Interviewer: The starting design is an antibody Fv against a DUF2249 domain-containing protein from Candidatus Thioglobus.

The target sequence, possibly one domain of the protein: MQEIDVRDFPPCEPLEISLKAAQALQGVERVKIIHKQIPYPLFEMLKTQGFKYTLEEKSANLFHVIISKG

The starting design: VH: DVKLVESGGGLVKLGGSLKLSCAASGFTGLYYLDSWVRQTPEKRLELVAVIEDESGLTYYPDTVKGRFTISRDNAQNTLYLQMSSLKSEDTALYYCARFVFLLDGFEAYWGQGTTLTVSS VL: DVVMTQTPLSLPVSLGDQASISCRSSQSLDDGYGDDRLHWYLQKPGQSPKLLIYKASNRASGVPDRFSGSGSGTDFTLKISRVEAEDLGVYFCSQTRQIRPTFGGGTKLEIK

The predicted pose of the binder on its target:
């Protein structure tokens, strides 16, 4: 499973990177995106495009979003 | 419009068990958390269980961990709280709540509450 | 866990007065998108909590403009410019910066 860390990017880039990674998924592939906060804008976009996701809070500033095609 | 209705409260002996239900109506297509929040006789609000929208991942404070279990039946649109090993400090008004998260907004829906009394 | 501390615990006022309630968090509530995930609720006697202010300063639907929220980071304030009888009850602040929400201890707004 590919992991992409977006914690240190400027405000607009984590969403764009996450969506690009999701759109590149094939078959049963999954990708983990590592965020420093709950990525609210991402969830609505993922649902709208038919992706599945899970959110896991690892610590106060460490969140894992795992994305799959569904 | 989301509507939440709790049921199942009552009087229970120390060490007993009880299951609360929350019937939800209305559709939420956005990211949300379902939860149980209790209000103590001192009027303090305490979250006792959370279940996440997609993952079904659950969280509990240490005060109830191992004794309370939140669950959700998506086919019946019903949230549950199974409580066991009840203590006097569990006496409270239990609310079912749904918190809806948006970048530009936030919504909170609360039921009317159901009362649990734990007697010695 | 994020600890929310409200002051005062009780706030007696006369109708028409301005009221001010403080809420502090043990950690920053900045959500990384320019907002603070701090919310205010009013619980009127015999009722469930109802959302007043979300994300520090935004009034929920139907909330009169005499209610205003301000602050950022760890320090937040709710103000009522002219208290009316329907404003009586207990005010709670709450954070949703973390997945598990936590609540302040409450401030009872009461006449006199």

With each chain numbered sequentially, not by an antibody scheme, how does the Fv sit?

Designer: Every structure and outcome here is computed, and none has been confirmed by experiment. Heavy-chain F101 and light-chain R37 rest against target Y40, while light-chain Y33 covers the prolines on either side. Heavy-chain Y31 meets target F43 and Y53, and heavy-chain D53 forms a salt bridge with target K47. CDR-H2 lies along the target strand from Y53 to E56, and CDR-L3 reaches E57 and the loops around Q37 and N61.

Interviewer: What does heavy-chain L57E do?

Designer: It is expected to hurt relative to the parent, meaning the best design so far. This CDR-H2 leucine lies against target E56. The candidate has no reliable modelled pose, but a glutamate there would plausibly put two negative charges together.

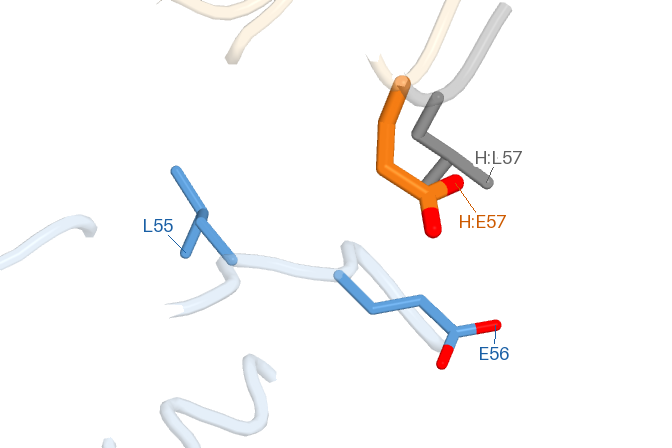
Heavy-chain L57E is shown near target L55 and E56, with the old side chain gray, the new one orange and target residues blue. Here and below, any dashes link polar atoms that lie close in one sampled model; some don't hold up in repeat predictions, and the text doesn't count them.

Interviewer: And light-chain R37W, in CDR-L1?

Designer: The predicted effect is negative. Tryptophan leans on target Y40 as arginine does, but other contacts shift. Light-chain Y33 trades target P41 for P14, and light-chain R100 gains a salt bridge to target E57. Meanwhile, heavy-chain L57 leaves target E56, and light-chain Q98 loses its hydrogen bond to target A60. Making room for the rigid ring may cost more than it returns.

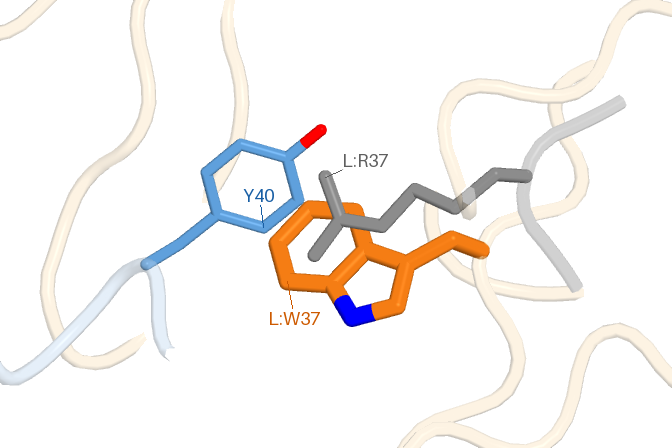
Light-chain R37W is shown beside target Y40.

Interviewer: What about light-chain Y33M, in the same loop?

Designer: That is a large predicted loss. Tyrosine lies over target P39 and P41, and aromatic faces pair well with proline rings. A flexible methionine probably cannot replace that flat surface, though its own placement is uncertain.

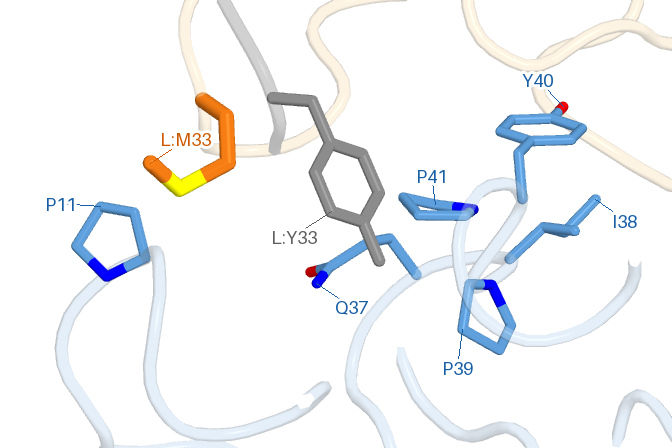
Light-chain Y33M is laid onto the parent's pose near target P39, Y40 and P41.

Interviewer: Suppose heavy-chain G29N is combined with light-chain Y33F?

Designer: The pair comes out behind in the prediction. In the parent, the CDR-H1 glycine only grazes target K47, and the tyrosine covers the prolines. Asparagine restricts the backbone more than glycine, while phenylalanine keeps the ring but lacks the hydroxyl. Either could matter, and there is no dependable pose to consult.

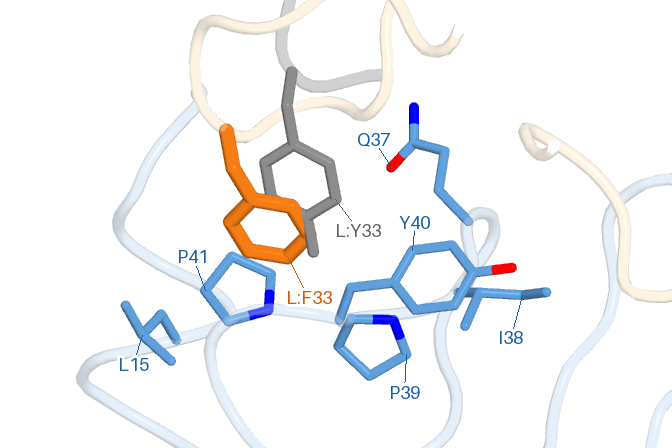
Light-chain Y33F is shown near target L15, P39, Y40 and P41.

Interviewer: How does heavy-chain D53Y fare with light-chain R97H?

Designer: Together they are expected to hurt greatly. The aspartate pairs with target K47, while the CDR-L3 arginine lies along target Q37 and hydrogen-bonds to N61 and the K36 backbone. Tyrosine cannot form that salt bridge, and histidine has less reach than arginine. The new contacts are unresolved, and I cannot divide the blame.

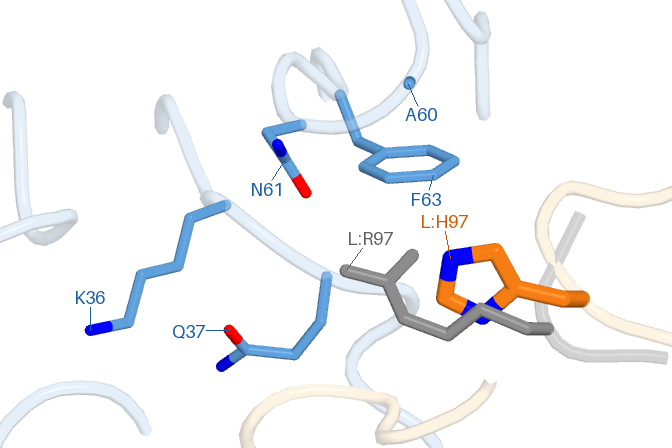
Light-chain R97H is laid onto the parent's pose near target K36, Q37 and N61.

Interviewer: What happens with heavy-chain L102G, in CDR-H3?

Designer: It gives a predicted gain and becomes the parent. The leucine has no consistent target contact, and glycine only brushes target E44. Elsewhere, heavy-chain Y59 settles against target E57. Removing an unengaged side chain may let the loop sit more comfortably, although the local contacts alone don't explain the gain.

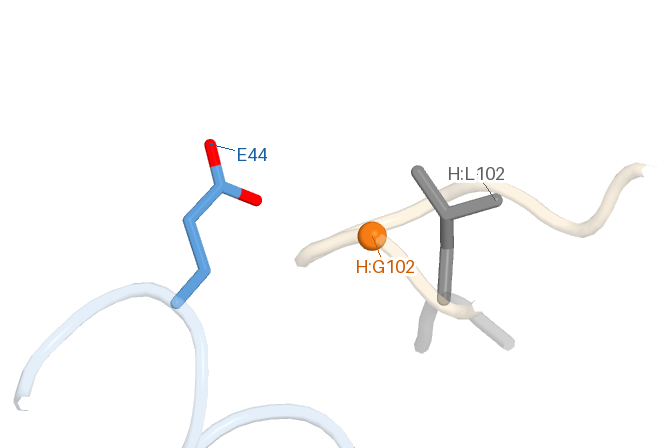
Heavy-chain L102G is shown near target E44.

Interviewer: On that parent, what does light-chain T96M do?

Designer: The predicted effect is strongly negative. The backbone hydrogen bond from this CDR-L3 position to target Y40 survives. However, light-chain Q98 loses target E57 and A60, and light-chain I99 loses target L55. New links from light-chain D31 to target Q37 and light-chain R100 to target E57 don't compensate. The short, branched threonine may help shape the loop for its neighbours.

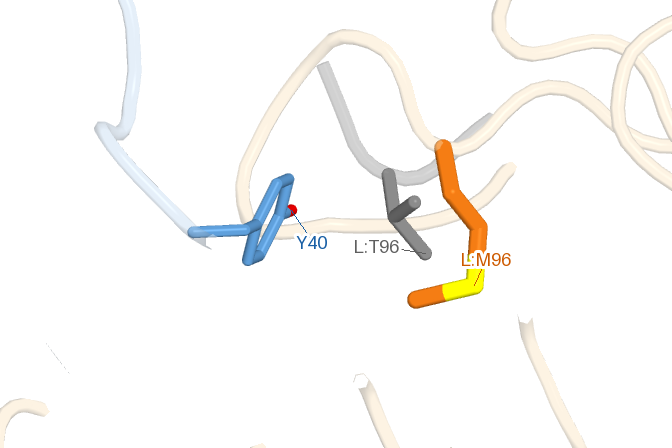
Light-chain T96M is shown beside target Y40.

Interviewer: And light-chain R97K?

Designer: It comes out far behind in the prediction. In this parent, arginine contacts target Q37 and hydrogen-bonds to N61 and the backbones of K36 and A60. Lysine merely skims target Q37, I38 and Y40, and light-chain Q98 and I99 lose packing too. Positive charge alone seems insufficient without arginine's broad group of hydrogen-bond donors.

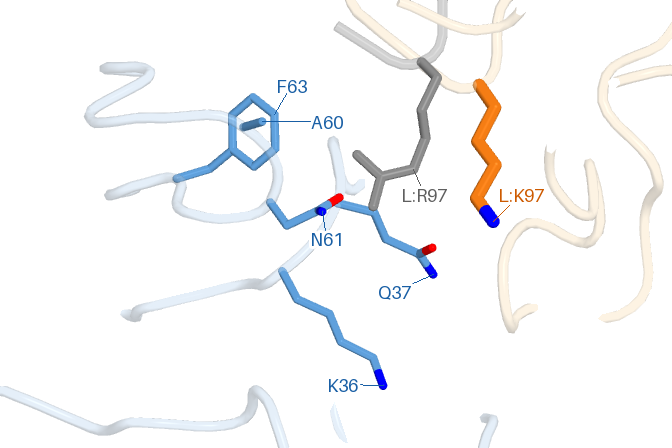
Light-chain R97K is shown among target K36, Q37, A60 and N61.

Interviewer: What about light-chain R97P?

Designer: That too is a large predicted loss. Proline makes none of those hydrogen bonds and has only glancing contact with target Q37 and I38. The heavy-chain contacts rearrange as well: E52 replaces Y31 against target Y53, L57 moves from target E56 to L55, and Y59 loses a hydrogen bond to target E57. As with lysine, losing the arginine's network is a likely cause.

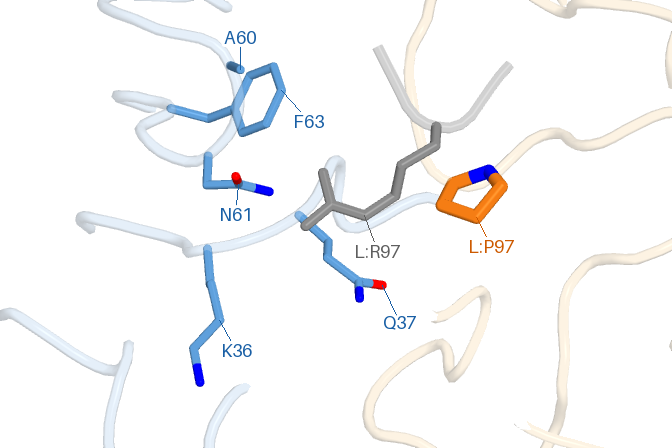
Light-chain R97P is shown with target K36, Q37, A60 and N61.

Interviewer: One position along, how does light-chain Q98F fare?

Designer: It is expected to help and is carried forward. Glutamine touches target E57 and A60 and hydrogen-bonds to the A60 backbone. Phenylalanine simply rests on A60. Light-chain I99 switches from target L55 to I38, and light-chain R97 gives up its own bond to target A60. A nonpolar ring against alanine may be worth more here than hydrogen bonds that compete with water.

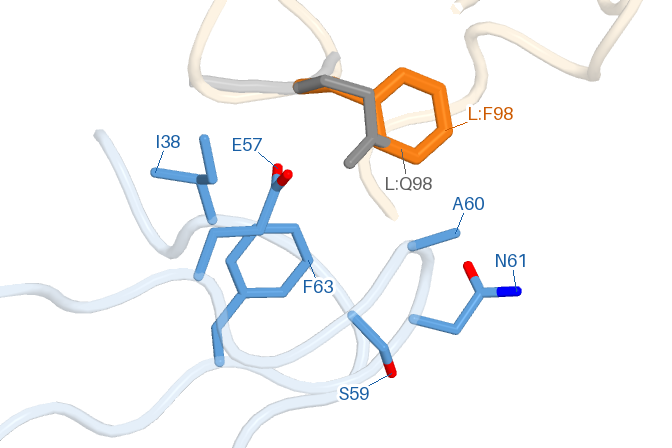
Light-chain Q98F is shown near target I38, E57 and A60.

Interviewer: What follows from light-chain R37Q?

Designer: A large predicted loss. Arginine lies against target Y40, where its flat, charged end could interact favorably with the ring. This candidate cannot be placed with confidence, but glutamine and the earlier tryptophan both lack that charge, which may explain why both trail.

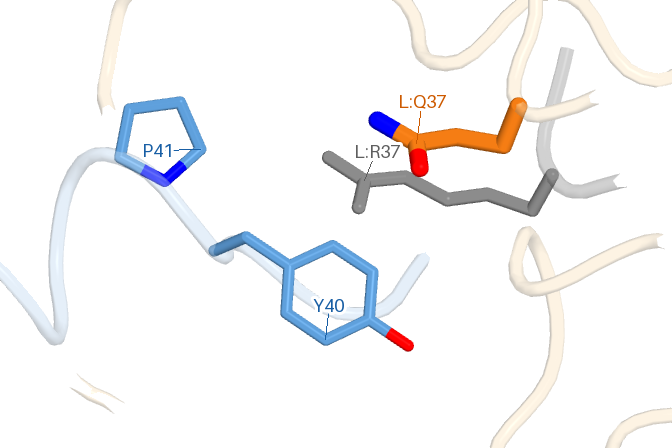
Light-chain R37Q is shown near target Y40 and P41.

Interviewer: And heavy-chain L30S together with light-chain F98Y?

Designer: The predicted effect is strongly negative. Serine keeps the backbone hydrogen bond to target K47 but loses leucine's packing against E44. Tyrosine only grazes target A60 and nearby residues. Hydrogen bonds also vanish from light-chain Y33, R97 and I99 to target H35, N61 and E57, respectively. Both substitutions make a nonpolar contact more polar, and either could be responsible.

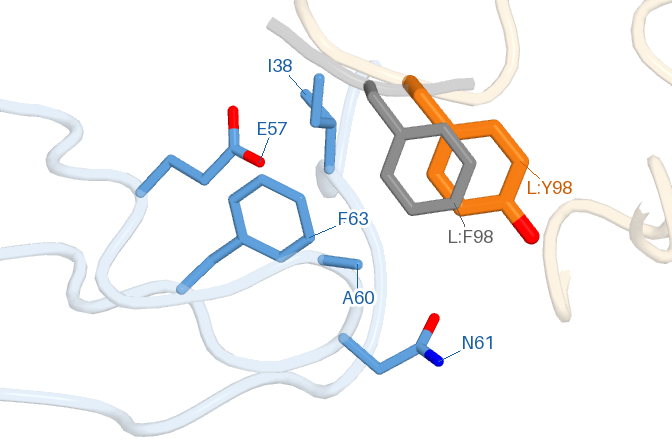
Light-chain F98Y is shown near target I38, A60 and N61.

Interviewer: How about light-chain R97N?

Designer: It is expected to hurt badly. Arginine's contact with target Q37 and hydrogen bond to N61 give way to a faint touch on Y40. Light-chain F98 also leaves target A60, among other losses, although heavy-chain E52 gains a bond to target Y53. Asparagine can donate hydrogen bonds but is probably too short here.

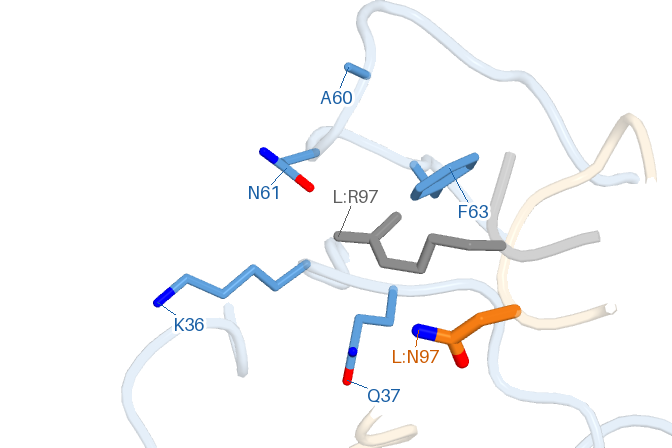
Light-chain R97N is shown among target Q37, A60 and N61.

Interviewer: What does light-chain D31L do in CDR-L1?

Designer: The candidate falls far behind in the prediction. Aspartate makes only marginal contact with target Q37, and leucine's placement is unreliable, so the contacts don't explain the size of the loss.

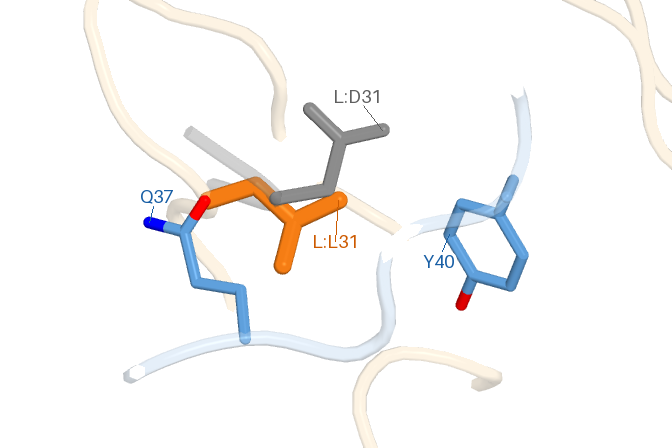
Light-chain D31L is shown near target Q37 and Y40.

Interviewer: And heavy-chain L103I with heavy-chain G105K, in CDR-H3?

Designer: This candidate comes out ahead in the prediction, and both substitutions enter the parent. Isoleucine keeps leucine's packing against target E44 and M45 and its backbone hydrogen bond to E44, but not its contact with P41. Neither glycine nor lysine engages the target steadily. Loop shape or overall charge might contribute, but the contacts show no clear cause, and neither substitution can take sole credit.

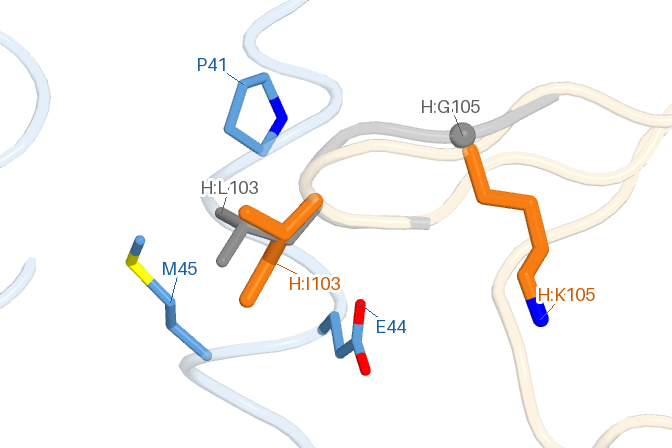
Heavy-chain L103I and G105K are shown with target P41, E44 and M45.

Interviewer: What happens with light-chain D31Y?

Designer: The predicted loss is large. Aspartate just brushes target Q37 and I38, and no trustworthy pose emerges for tyrosine. Since leucine also fares poorly, the small, charged residue may support CDR-L1 itself.

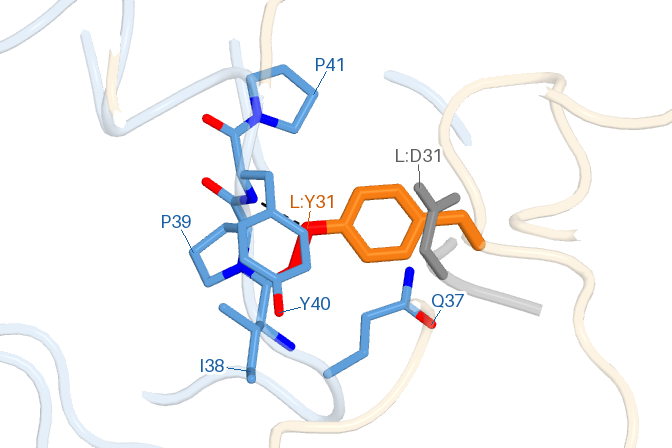
Light-chain D31Y is shown near target Q37, I38 and Y40.

Interviewer: How does heavy-chain Y31R fare?

Designer: It is expected to hurt severely. This CDR-H1 tyrosine nestles among target Y40, F43 and Y53. Arginine's position is uncertain, but it would remove a ring from that aromatic cluster and might bring positive charge near target K47.

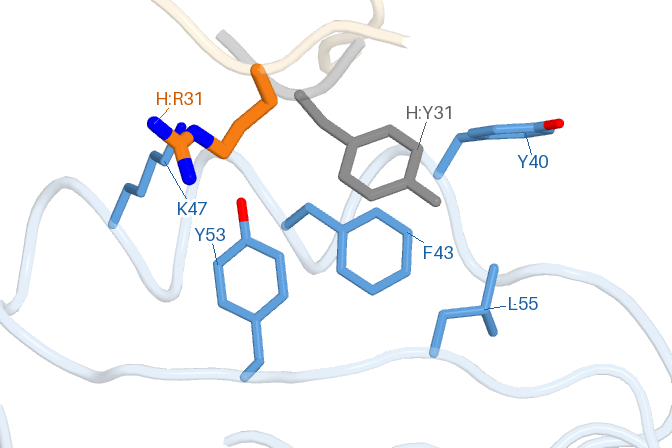
Heavy-chain Y31R is laid onto the parent's pose near target Y40, F43, K47 and Y53.

Interviewer: What about heavy-chain L57E with light-chain F98L?

Designer: The predicted effect is negative, so the parent stays. Glutamate replaces leucine's packing on target E56 with a close approach of like charges. The new light-chain leucine keeps contact with target A60 and adds E57. Light-chain R97 regains its bond to target A60, and light-chain I99 returns from target I38 to L55. Repulsion fits the earlier loss with heavy-chain L57E alone, while the separate effect of light-chain F98L is unknown.

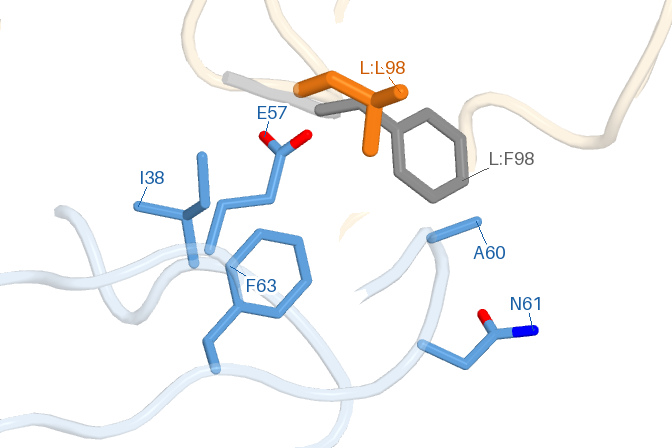
Light-chain F98L is shown near target I38, E57 and A60.

Interviewer: Which design is best overall?

Designer: The one carrying heavy-chain L102G, L103I and G105K with light-chain Q98F. It comes out far ahead of the start in the prediction, with a confidently modelled interface.

Its sequence: VH: DVKLVESGGGLVKLGGSLKLSCAASGFTGLYYLDSWVRQTPEKRLELVAVIEDESGLTYYPDTVKGRFTISRDNAQNTLYLQMSSLKSEDTALYYCARFVFGIDKFEAYWGQGTTLTVSS VL: DVVMTQTPLSLPVSLGDQASISCRSSQSLDDGYGDDRLHWYLQKPGQSPKLLIYKASNRASGVPDRFSGSGSGTDFTLKISRVEAEDLGVYFCSQTRFIRPTFGGGTKLEIK

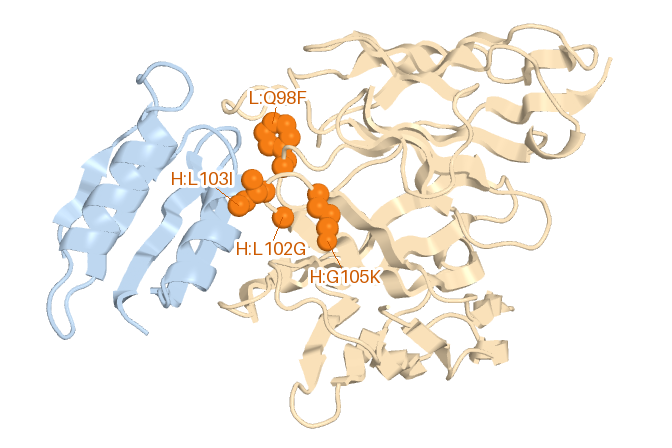
The whole final complex is shown with the target pale blue, the binder pale orange and side chains that differ from the start as orange spheres.

Interviewer: So what does this target want from a binder?

Designer: The predictions favor surrounding target Y40 and its neighbours with flat side chains: tyrosine at heavy-chain 31 and light-chain 33, and arginine at light-chain 37. Heavy-chain F101 joins them, though it is never varied. In CDR-L3, they favor compact T96, R97 reaching target K36, Q37 and N61, and F98 against target A60. In CDR-H3, they favor G102, and I103 on target E44 and M45 in combination with K105. Heavy-chain L30 on target E44 and heavy-chain D53 opposite target K47 look worth keeping, though that evidence comes from paired substitutions.

They disfavor an acid facing target E56, bulky replacements for light-chain D31, and giving up either tyrosine's ring. Even a swap that preserves charge, such as lysine for light-chain R97, is expected to hurt where the side chain's hydrogen bonds are lost.